Designing a nanobody against CRADD

A tryptophan on one of the target's helices is the landmark of this site, a broad aromatic ring among polar and charged neighbors. The target is death domain-containing protein CRADD, isoform X2, from the stingray family Dasyatidae, and the binder is a nanobody of 112 residues. Every structure and binding change described here comes from computation, and none has been observed in an experiment.

The target sequence, possibly one domain of the protein, is: MEPKQRRILRRLRLELADQLRVEQLVQYLYQERVVSQNFLEELEAEPVSVRRTLKLLDYLPGRGPRAFAAFIESLRDEFPWLCRRLEEEERAEDEPEPPEDGLLWLTYKTRL

The starting nanobody is: EVQLVESGGGLVQAGGSLRLSCVASGIISDNYTLAWYRQPPGNERDWVATIFRGTISYADSVKGRFTVSRDNAKNTLYLQMNSLEPEDTATYYCWDNSNRIWGQGTLVTVSS

The two are predicted to dock like this:
């Protein structure tokens, strides 16, 4: 998983933990080979929904270069607003930061 | 146990406005993720907008025309719909993501 994608998961961690039901996601992620059978068994052993979500968020970074895209796709049907939010955050990470020059910075801000 | 009841639907001419209400029989708070969906005749339910704490997200098709708000003291979610188009014709549903409960829907018909 790319550094920008790890930053997004960290930044949105509580927002995701408070809104997700990972049981809606894990069969797609298993089909895409992002989560293992052993990981599914670990999730079933955790009764608290927020903790199941946090376990998934901690697991995803180690699951290869396609894990983030698969995670986004797993959200599309049941959590379209989170799918959109993650896509927006990834797009925002790709944009250059404003210039450090204070004058250019003011001009940049006022054009929005 | 928790029930959601939508109201405010009706017939309106293109360019018009309507305000939909969704009253919950139980407590809704800023920690609850609440959403509006719509189902056009003969089509699947489409996501419209979601509110979670201070964050509101809109589908691209309604952004700038629709506004979501909530009144926690009244256990009510609102959808203000402006600049209505015939393509906005649908049954509008309230969704409580936290309790995973649908409302019964309210029909909106936009005539050209």
């Amino acid at each position: 998983m790319e550094p920008k994608q790890r930053r997004i998961l960290r930044r949105l961690r509580l927002e995701l933990a408070d809104q997700l039901r990972v049981e809606q996601l894990v069969q797609y992620l298993y089909q895409e080979r992002v989560v293992s059978q052993n990981f599914l068994e670990e999730l079933e052993a955790e009764p608290v929904s927020v903790r199941r979500t946090l376990k998934l968020l901690d697991y995803l970074p180690g699951r290869g270069p396609r894990a983030f895209a698969a995670f986004i796709e797993s959200l599309r049907d049941e959590f379209p607003w989170l799918c959109r939010r993650l896509e927006e955050e990834e797009r925002a990470e790709d944009e250059p930061e404003p210039p450090e020059d204070g004058l250019l910075w003011l001009t940049y801000k006022t054009r929005l | 146990e928790v029930q959601l009841v939508e109201s405010g639907g009706g017939l309106v001419q293109a360019g018009g406005s309507l305000r939909l209400s969704c009253v919950a029989s139980g407590i809704i708070s800023d920690n609850y993720t609440l959403a509006w969906y719509r189902q056009p005749p003969g089509n699947e339910r489409d996501w419209v907008a979601t509110i979670f704490r201070g964050t509101i997200s809109y589908a691209d098709s309604v952004k700038g025309r629709f506004t979501v708000s909530r009144d926690n003291a009244k256990n009510t979610l609102y959808l203000q719909m402006n600049s209505l188009e015939p393509e906005d014709t649908a049954t509008y549903y309230c969704w409580d993501n936290s309790n995973r409960i649908w409302g019964q829907g309210t029909l909106v018909t936009v005539s050209s």

Residues are numbered sequentially along each chain, not by an antibody scheme. The target's tryptophan is Trp81, and the nanobody's Thr33, Trp47, Thr50 and Asn97 all rest against it. From CDR2, Phe52 lies on the target's Glu15, Asp18 and Gln19, while Arg53 forms a salt bridge with Asp18. CDR3 reaches the target's Gln19, Arg21 and Glu78, and the framework's Asp60 pairs with the target's Arg84. All mutations are in the nanobody, and each design is compared with the template, meaning the best design so far.

What happens when Thr50Tyr, Phe52Val and Arg53His are made together? The design underperforms badly in silico. The original residues touch the target's Trp81, cover its Glu15, Asp18 and Gln19, and pair with Asp18, respectively. The variant has no dependable pose, so its contacts are unknown and no single mutation can be blamed.

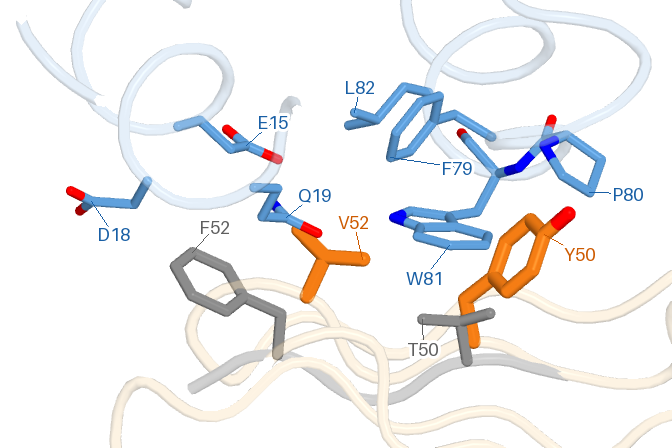
Phe52Val and Thr50Tyr are laid onto the template's pose near target Glu15, Asp18, Gln19 and Trp81, with old side chains gray, new ones orange and target residues blue. Each close-up shows one of several predicted models, with close polar atoms joined by dashes; the text goes by what most predictions agree on, which may be fewer bonds.

How does the combination of Thr33Pro, Arg53Trp and Ser57Lys fare? By the model, it is far less likely to bind, and its position on the target is uncertain. Proline lacks the hydroxyl Thr33 offers for hydrogen bonding to the target's Gln19, and tryptophan has no charge for Asp18. Lysine adds a charge where Ser57 only grazes Trp81. Any of these could contribute.

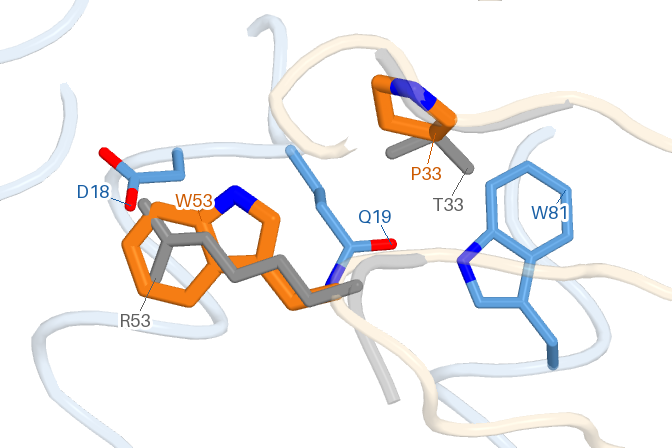
Arg53Trp and Thr33Pro are overlaid on the template's pose beside target Asp18, Gln19 and Trp81.

What does Phe52Val do alone? It is expected to hurt a great deal. Phenylalanine spans the target's Glu15, Asp18 and Gln19, whereas valine just brushes Gln19. The nanobody's Thr33 also loses its hydrogen bond and packing with Gln19, which suggests that the ring supports neighboring contacts as well as its own.

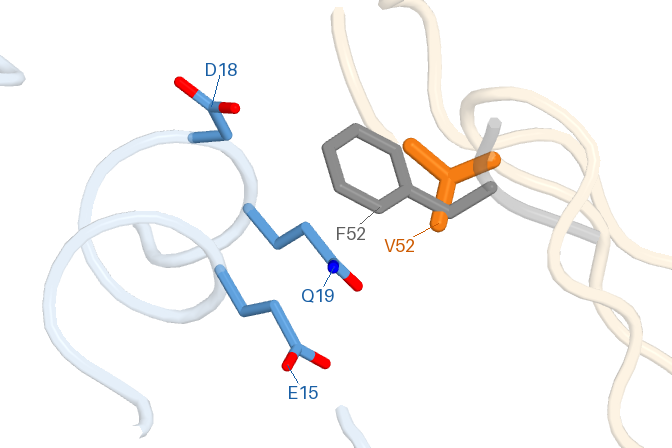
Phe52Val is shown with target Glu15, Asp18 and Gln19.

And Phe52Leu? This design also underperforms by a wide margin in silico, with no reliable pose. Leucine is hydrophobic and longer than valine, but it has no flat face to lay across the target's Glu15, Asp18 and Gln19. Hydrophobicity alone appears insufficient here.

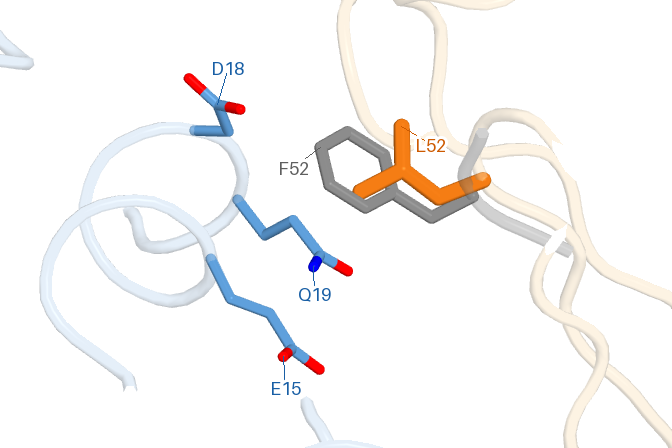
Phe52Leu appears beside target Glu15, Asp18 and Gln19.

What follows from Thr50Met, Phe52Met and Arg100Pro? The model makes this design much less likely to bind and cannot place it with confidence. It removes the ring at 52, lengthens a side chain touching the target's Trp81, and gives up an arginine that lies against Arg21 and pairs with Glu78. Their separate effects are unknown.

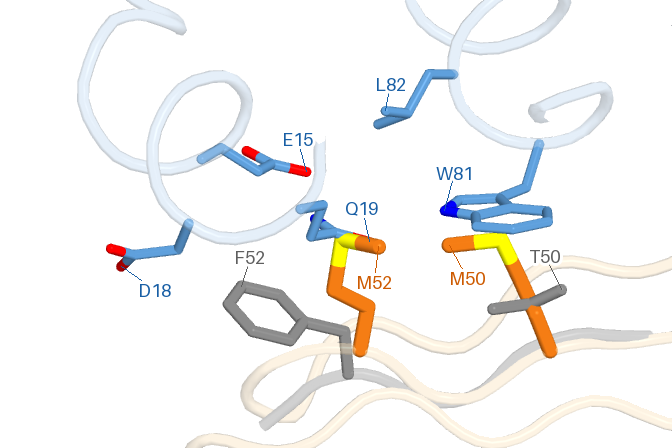
Phe52Met and Thr50Met are laid onto the template's pose near target Glu15, Asp18, Gln19, Trp81 and Leu82.

Does Tyr58His change the prediction? It is expected to make little difference, and the template stays. Tyr58 hydrogen-bonds to the target's Arg84 through its backbone, while His58 makes only slight contact there. That bond seems to contribute little.

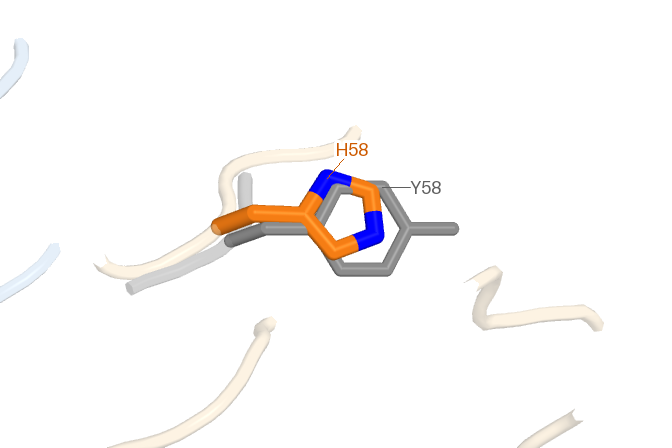
Tyr58His is shown with no target residue close enough to draw.

What is the effect of Phe52Trp? It outperforms the template in silico and is carried forward. Tryptophan keeps phenylalanine's packing on the target's Glu15, Asp18 and Gln19 and extends it to Leu14. Taken with valine and leucine, this suggests that the helix favors a broad aromatic surface, which can cover the carbon portions of polar side chains and reach the hydrophobic leucine.

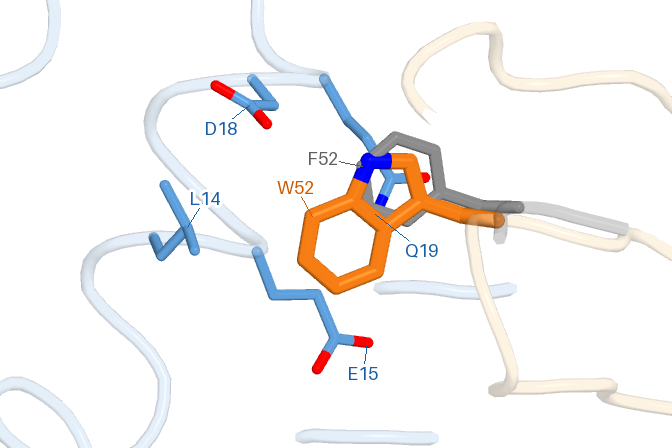
Phe52Trp is shown against target Leu14, Glu15, Asp18 and Gln19.

How does Arg53Lys compare with the Trp52 template? By the model, it is about equally likely to bind, so arginine is kept. The salt bridge to the target's Asp18 gives way to a glancing contact. Lysine is still positive, so general attraction to this acidic patch may matter more than the exact pairing.

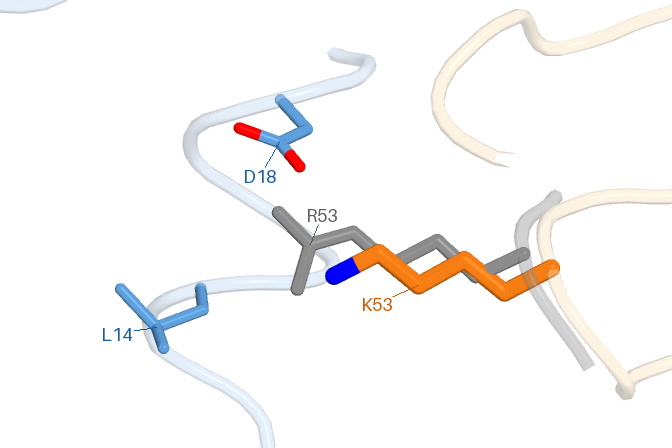
Arg53Lys is drawn with target Leu14 and Asp18.

What about Thr33Gln, Tyr58Ser and Ser98Leu together? They are expected to hurt severely, and no trustworthy pose emerges. Thr33 sits against the target's Gln19 and Trp81, where a longer glutamine might not fit. Tyr58 and Ser98 use their backbones to bond with Arg84 and Arg21. Crowding at 33 is plausible, but this design does not isolate it.

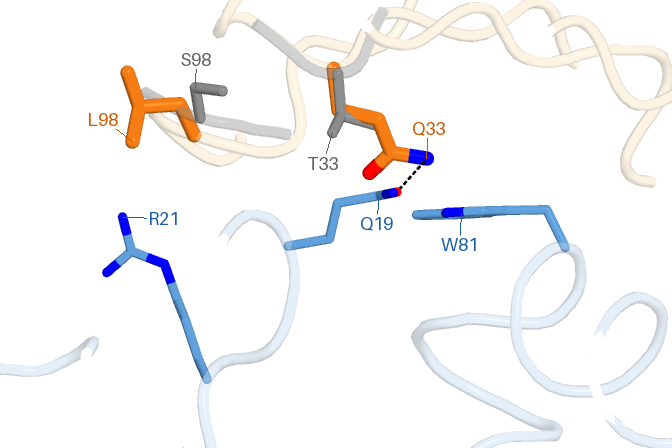
Thr33Gln and Ser98Leu are shown near target Gln19, Arg21 and Trp81.

What does Asn97His do in CDR3? It underperforms in silico. Like asparagine, histidine hydrogen-bonds to the backbone of the target's Gln19 and touches Trp81, and it adds contact with Phe79. The nanobody's Arg53 loses its salt bridge to Asp18, but Arg53Lys gave that up at no evident cost, so the contacts do not fully explain the decline.

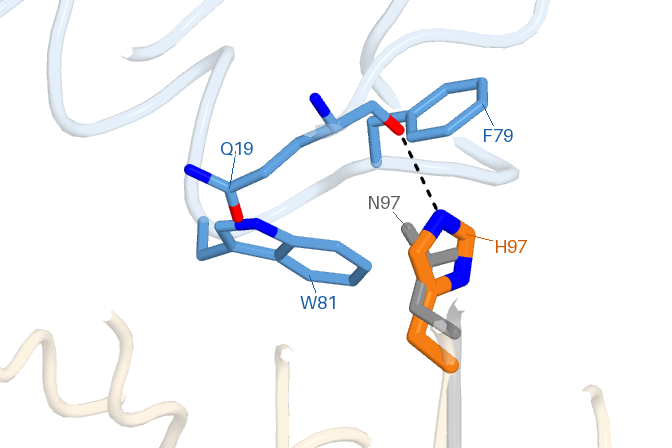
Asn97His appears with target Gln19, Phe79 and Trp81.

How does Arg53Met fare? The design is far less likely to bind, by the model, and its pose is unresolved. Methionine is long and flexible like arginine and lysine, but offers no charge to the target's Asp18. Since lysine is tolerated, positive charge is probably what this position needs.

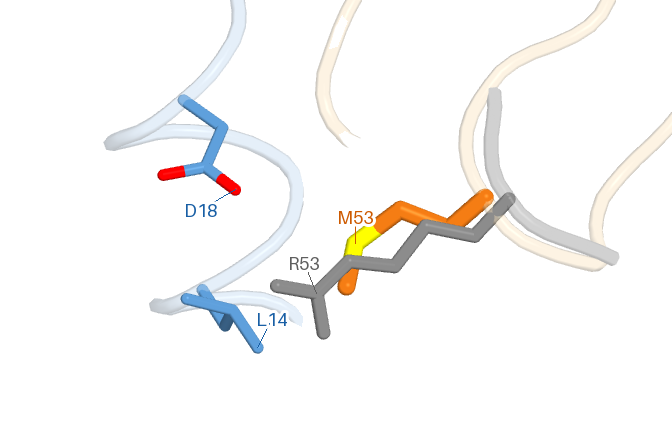
Arg53Met is overlaid on the template's pose beside target Leu14 and Asp18.

What comes of Thr33Ser, Trp52Arg and Tyr58Trp? In silico the design underperforms heavily and has no convincing placement. Arginine might seem suited to the target's Glu15 and Asp18, but it replaces the ring covering them along with Leu14 and Gln19. That loss would fit the other results at 52, although trimming Thr33 beside Trp81 or enlarging Tyr58 near Arg84 may also count.

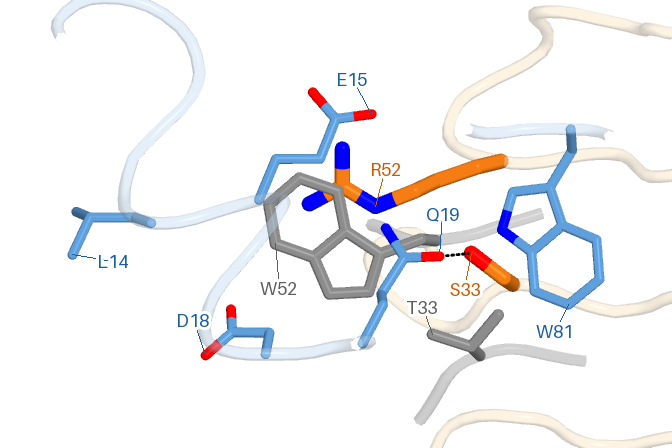
Trp52Arg and Thr33Ser are shown with target Leu14, Glu15, Asp18, Gln19 and Trp81.

What is predicted for Tyr58Ser, Asn97Leu and Arg100Asp? The set is expected to hurt greatly. Ser58 keeps the backbone bond to the target's Arg84, and Asp100 forms a salt bridge with Arg21, which Arg100 only leans on in this template. Leu97 touches Phe79 and Trp81 and bonds to Arg21 through its backbone, but loses asparagine's bond to Gln19.

Elsewhere, the nanobody's Thr33 gives up its Gln19 hydrogen bond and Trp81 packing and bonds to the backbone of Asp18. Its Tyr37 and Ser57 gain contacts with Glu78 and Trp81, respectively. The new interactions apparently cannot make up for the disruption around Gln19.

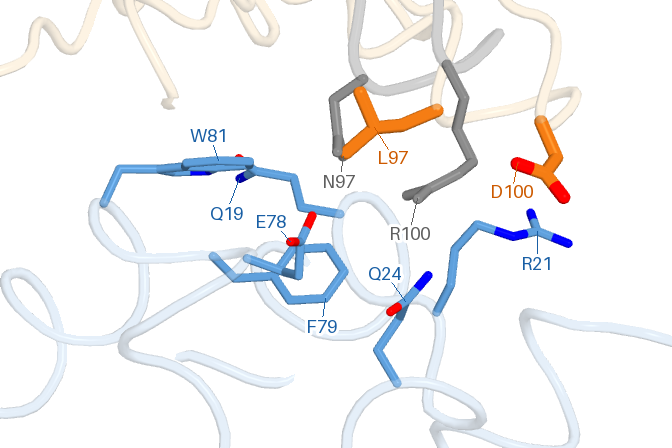
Asn97Leu and Arg100Asp are drawn among target Gln19, Arg21, Glu78, Phe79 and Trp81.

How do Tyr32Asn, Thr55Ile and Ser57Tyr fare as a group? The design is more likely to bind, by the model, and becomes the template with all three added to Trp52. Position 32 makes no lasting target contact before or after, and 55 still only skims the target's Glu15. Where Ser57 grazed Trp81, tyrosine packs on Trp81 and Arg85 and hydrogen-bonds to Glu15 and Gln19. A ring tipped with a hydroxyl suits this gap between two helices and is the likeliest explanation, though the mutations are not separated.

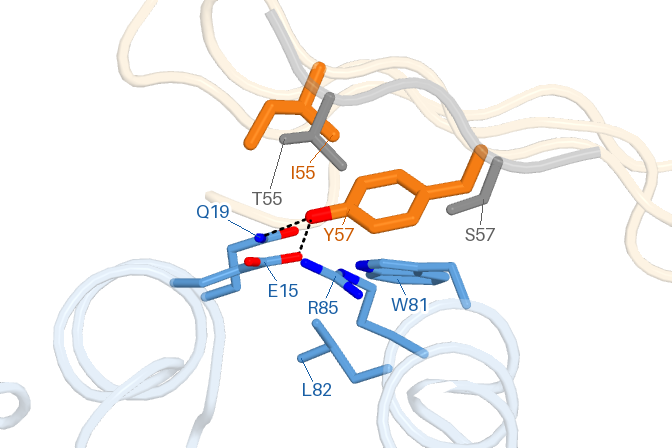
Ser57Tyr and Thr55Ile are shown with target Glu15, Gln19, Trp81, Leu82 and Arg85.

What do Thr50Gly, Tyr58Phe and Ser98Asn do to this template? In silico they leave it about level, and they are not adopted. Gly50 loses threonine's contact with the target's Trp81, and Asn98 loses serine's backbone bond to Arg21. Position 58 hardly touches Arg84 with either ring. The nanobody's Trp52 gains a hydrogen bond to Asp18, so the losses may be minor or offset.

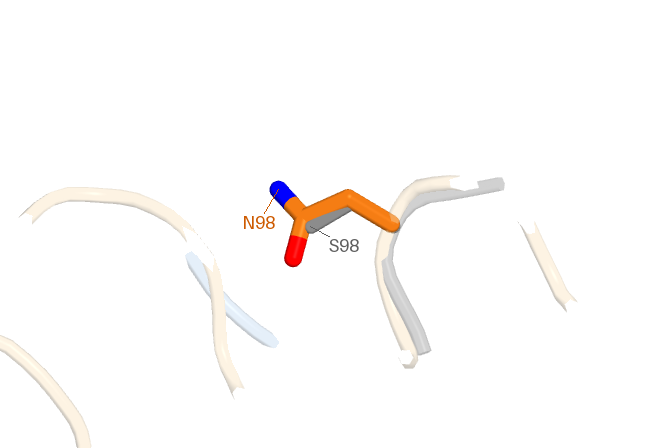
Ser98Asn is shown with no target residue near enough to include.

Does Ser98Ala make a difference? It is expected neither to help nor to hurt appreciably, and serine stays. The hydrogen bond to the target's Arg21 comes from the nanobody's backbone, so alanine preserves it. The hydroxyl appears dispensable.

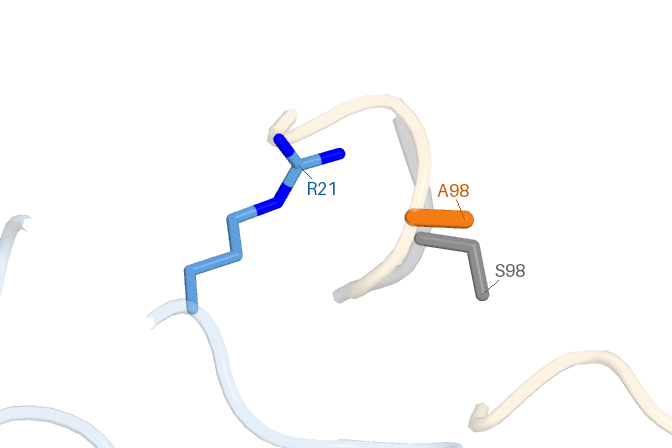
Ser98Ala is drawn beside target Arg21.

What happens with Tyr57Lys? The design underperforms sharply in silico, and the model finds no credible pose. The ring that lies on the target's Trp81 and Arg85 is gone, as is the hydroxyl available to Glu15 and Gln19. Lysine could in principle pair with Glu15, but it may also be repelled by Arg85 and nearby Arg84.

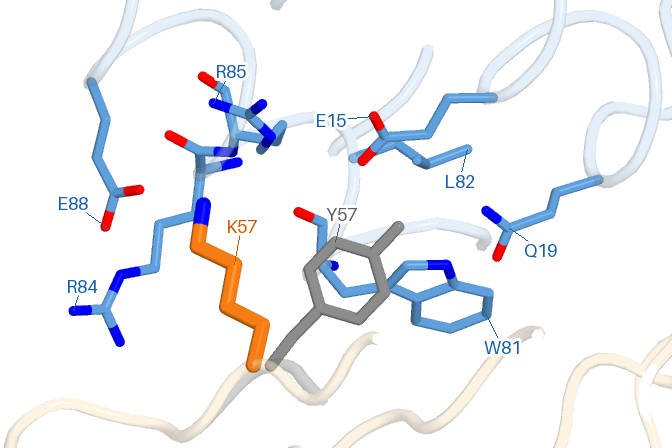
Tyr57Lys is laid onto the template's pose near target Glu15, Gln19, Trp81, Arg84, Arg85 and Glu88.

How do Arg53Lys, Tyr57Ala and Arg100Ser compare with the template? They are expected to hurt. Lys53 only grazes the target's Asp18, and Ala57 retains just a slight touch on Trp81 from all of tyrosine's contacts. Ser100 replaces a like-charge encounter with Arg21 by a hydrogen bond. The nanobody's Asn97 also gains bonds to Arg21, while Ser98 loses its own and Trp52 slips off Leu14. Arg53Lys was neutral on an earlier template, so the missing tyrosine is the leading suspect, though unproven.

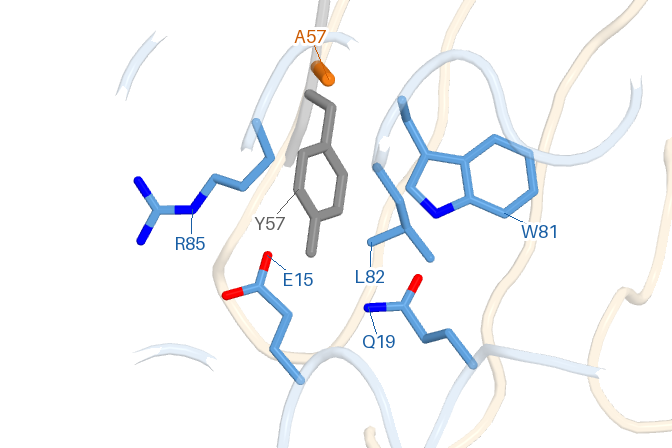
Tyr57Ala is shown with target Glu15, Gln19, Trp81, Leu82 and Arg85.

What is the outcome of Tyr57Arg? By the model, binding becomes far less likely. Arg57 holds no stable target contact, and the nanobody shifts position, taking its Trp47 off the target's Arg84 and its Arg100 away from Arg21. Lysine and arginine both cost more than the design containing alanine, which suggests that a long, positive side chain does harm beyond the loss of the ring.

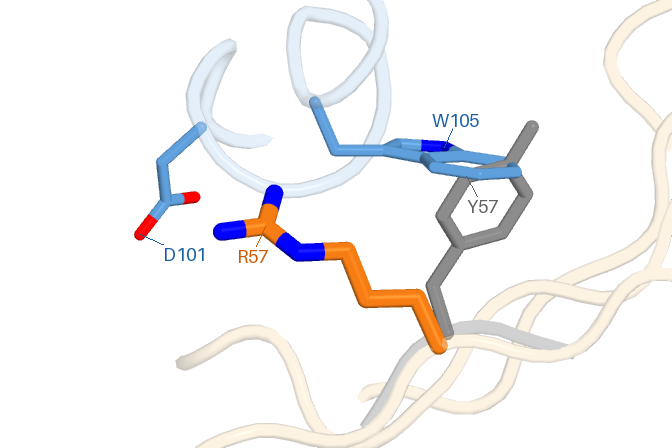
For Tyr57Arg, the previous binder is laid onto the new pose, with target Asp101 and Trp105 drawn.

The best design overall carries Tyr32Asn, Phe52Trp, Thr55Ile and Ser57Tyr. It far outperforms the starting nanobody in silico, and its interface is predicted with confidence.

Its sequence is: EVQLVESGGGLVQAGGSLRLSCVASGIISDNNTLAWYRQPPGNERDWVATIWRGIIYYADSVKGRFTVSRDNAKNTLYLQMNSLEPEDTATYYCWDNSNRIWGQGTLVTVSS

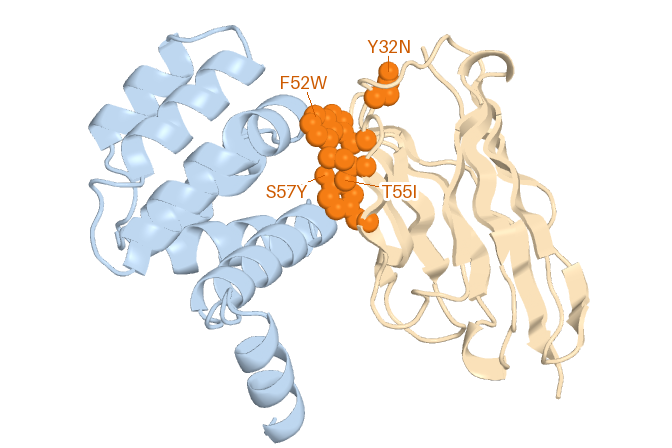
The whole complex is shown with the target pale blue, the nanobody pale orange and side chains that differ from the start as orange spheres.

For this target, the predictions favor aromatic side chains in CDR2 with a positive charge alongside. Nanobody position 52 needs a broad ring, preferably tryptophan, over the target's Leu14, Glu15, Asp18 and Gln19. Tyrosine suits 57, where it packs on the target's Trp81 and Arg85 and bonds to Glu15 and Gln19. Position 53 takes arginine or lysine near the target's Asp18.

The predictions also favor keeping the compact, polar Thr33 and Asn97 against the target's Gln19 and Trp81, although Thr33 is only ever changed in combination. The framework's Trp47 and Asp60 contact the target's Arg84 in both the starting and best designs but are untested. Positions 58 and 98 tolerate some substitutions, and the contact made by 50 appears expendable. The modelled results argue against aliphatic side chains at 52, loss of charge at 53, lysine or arginine at 57, and new contacts gained at the expense of the hydrogen bonds to the target's Gln19.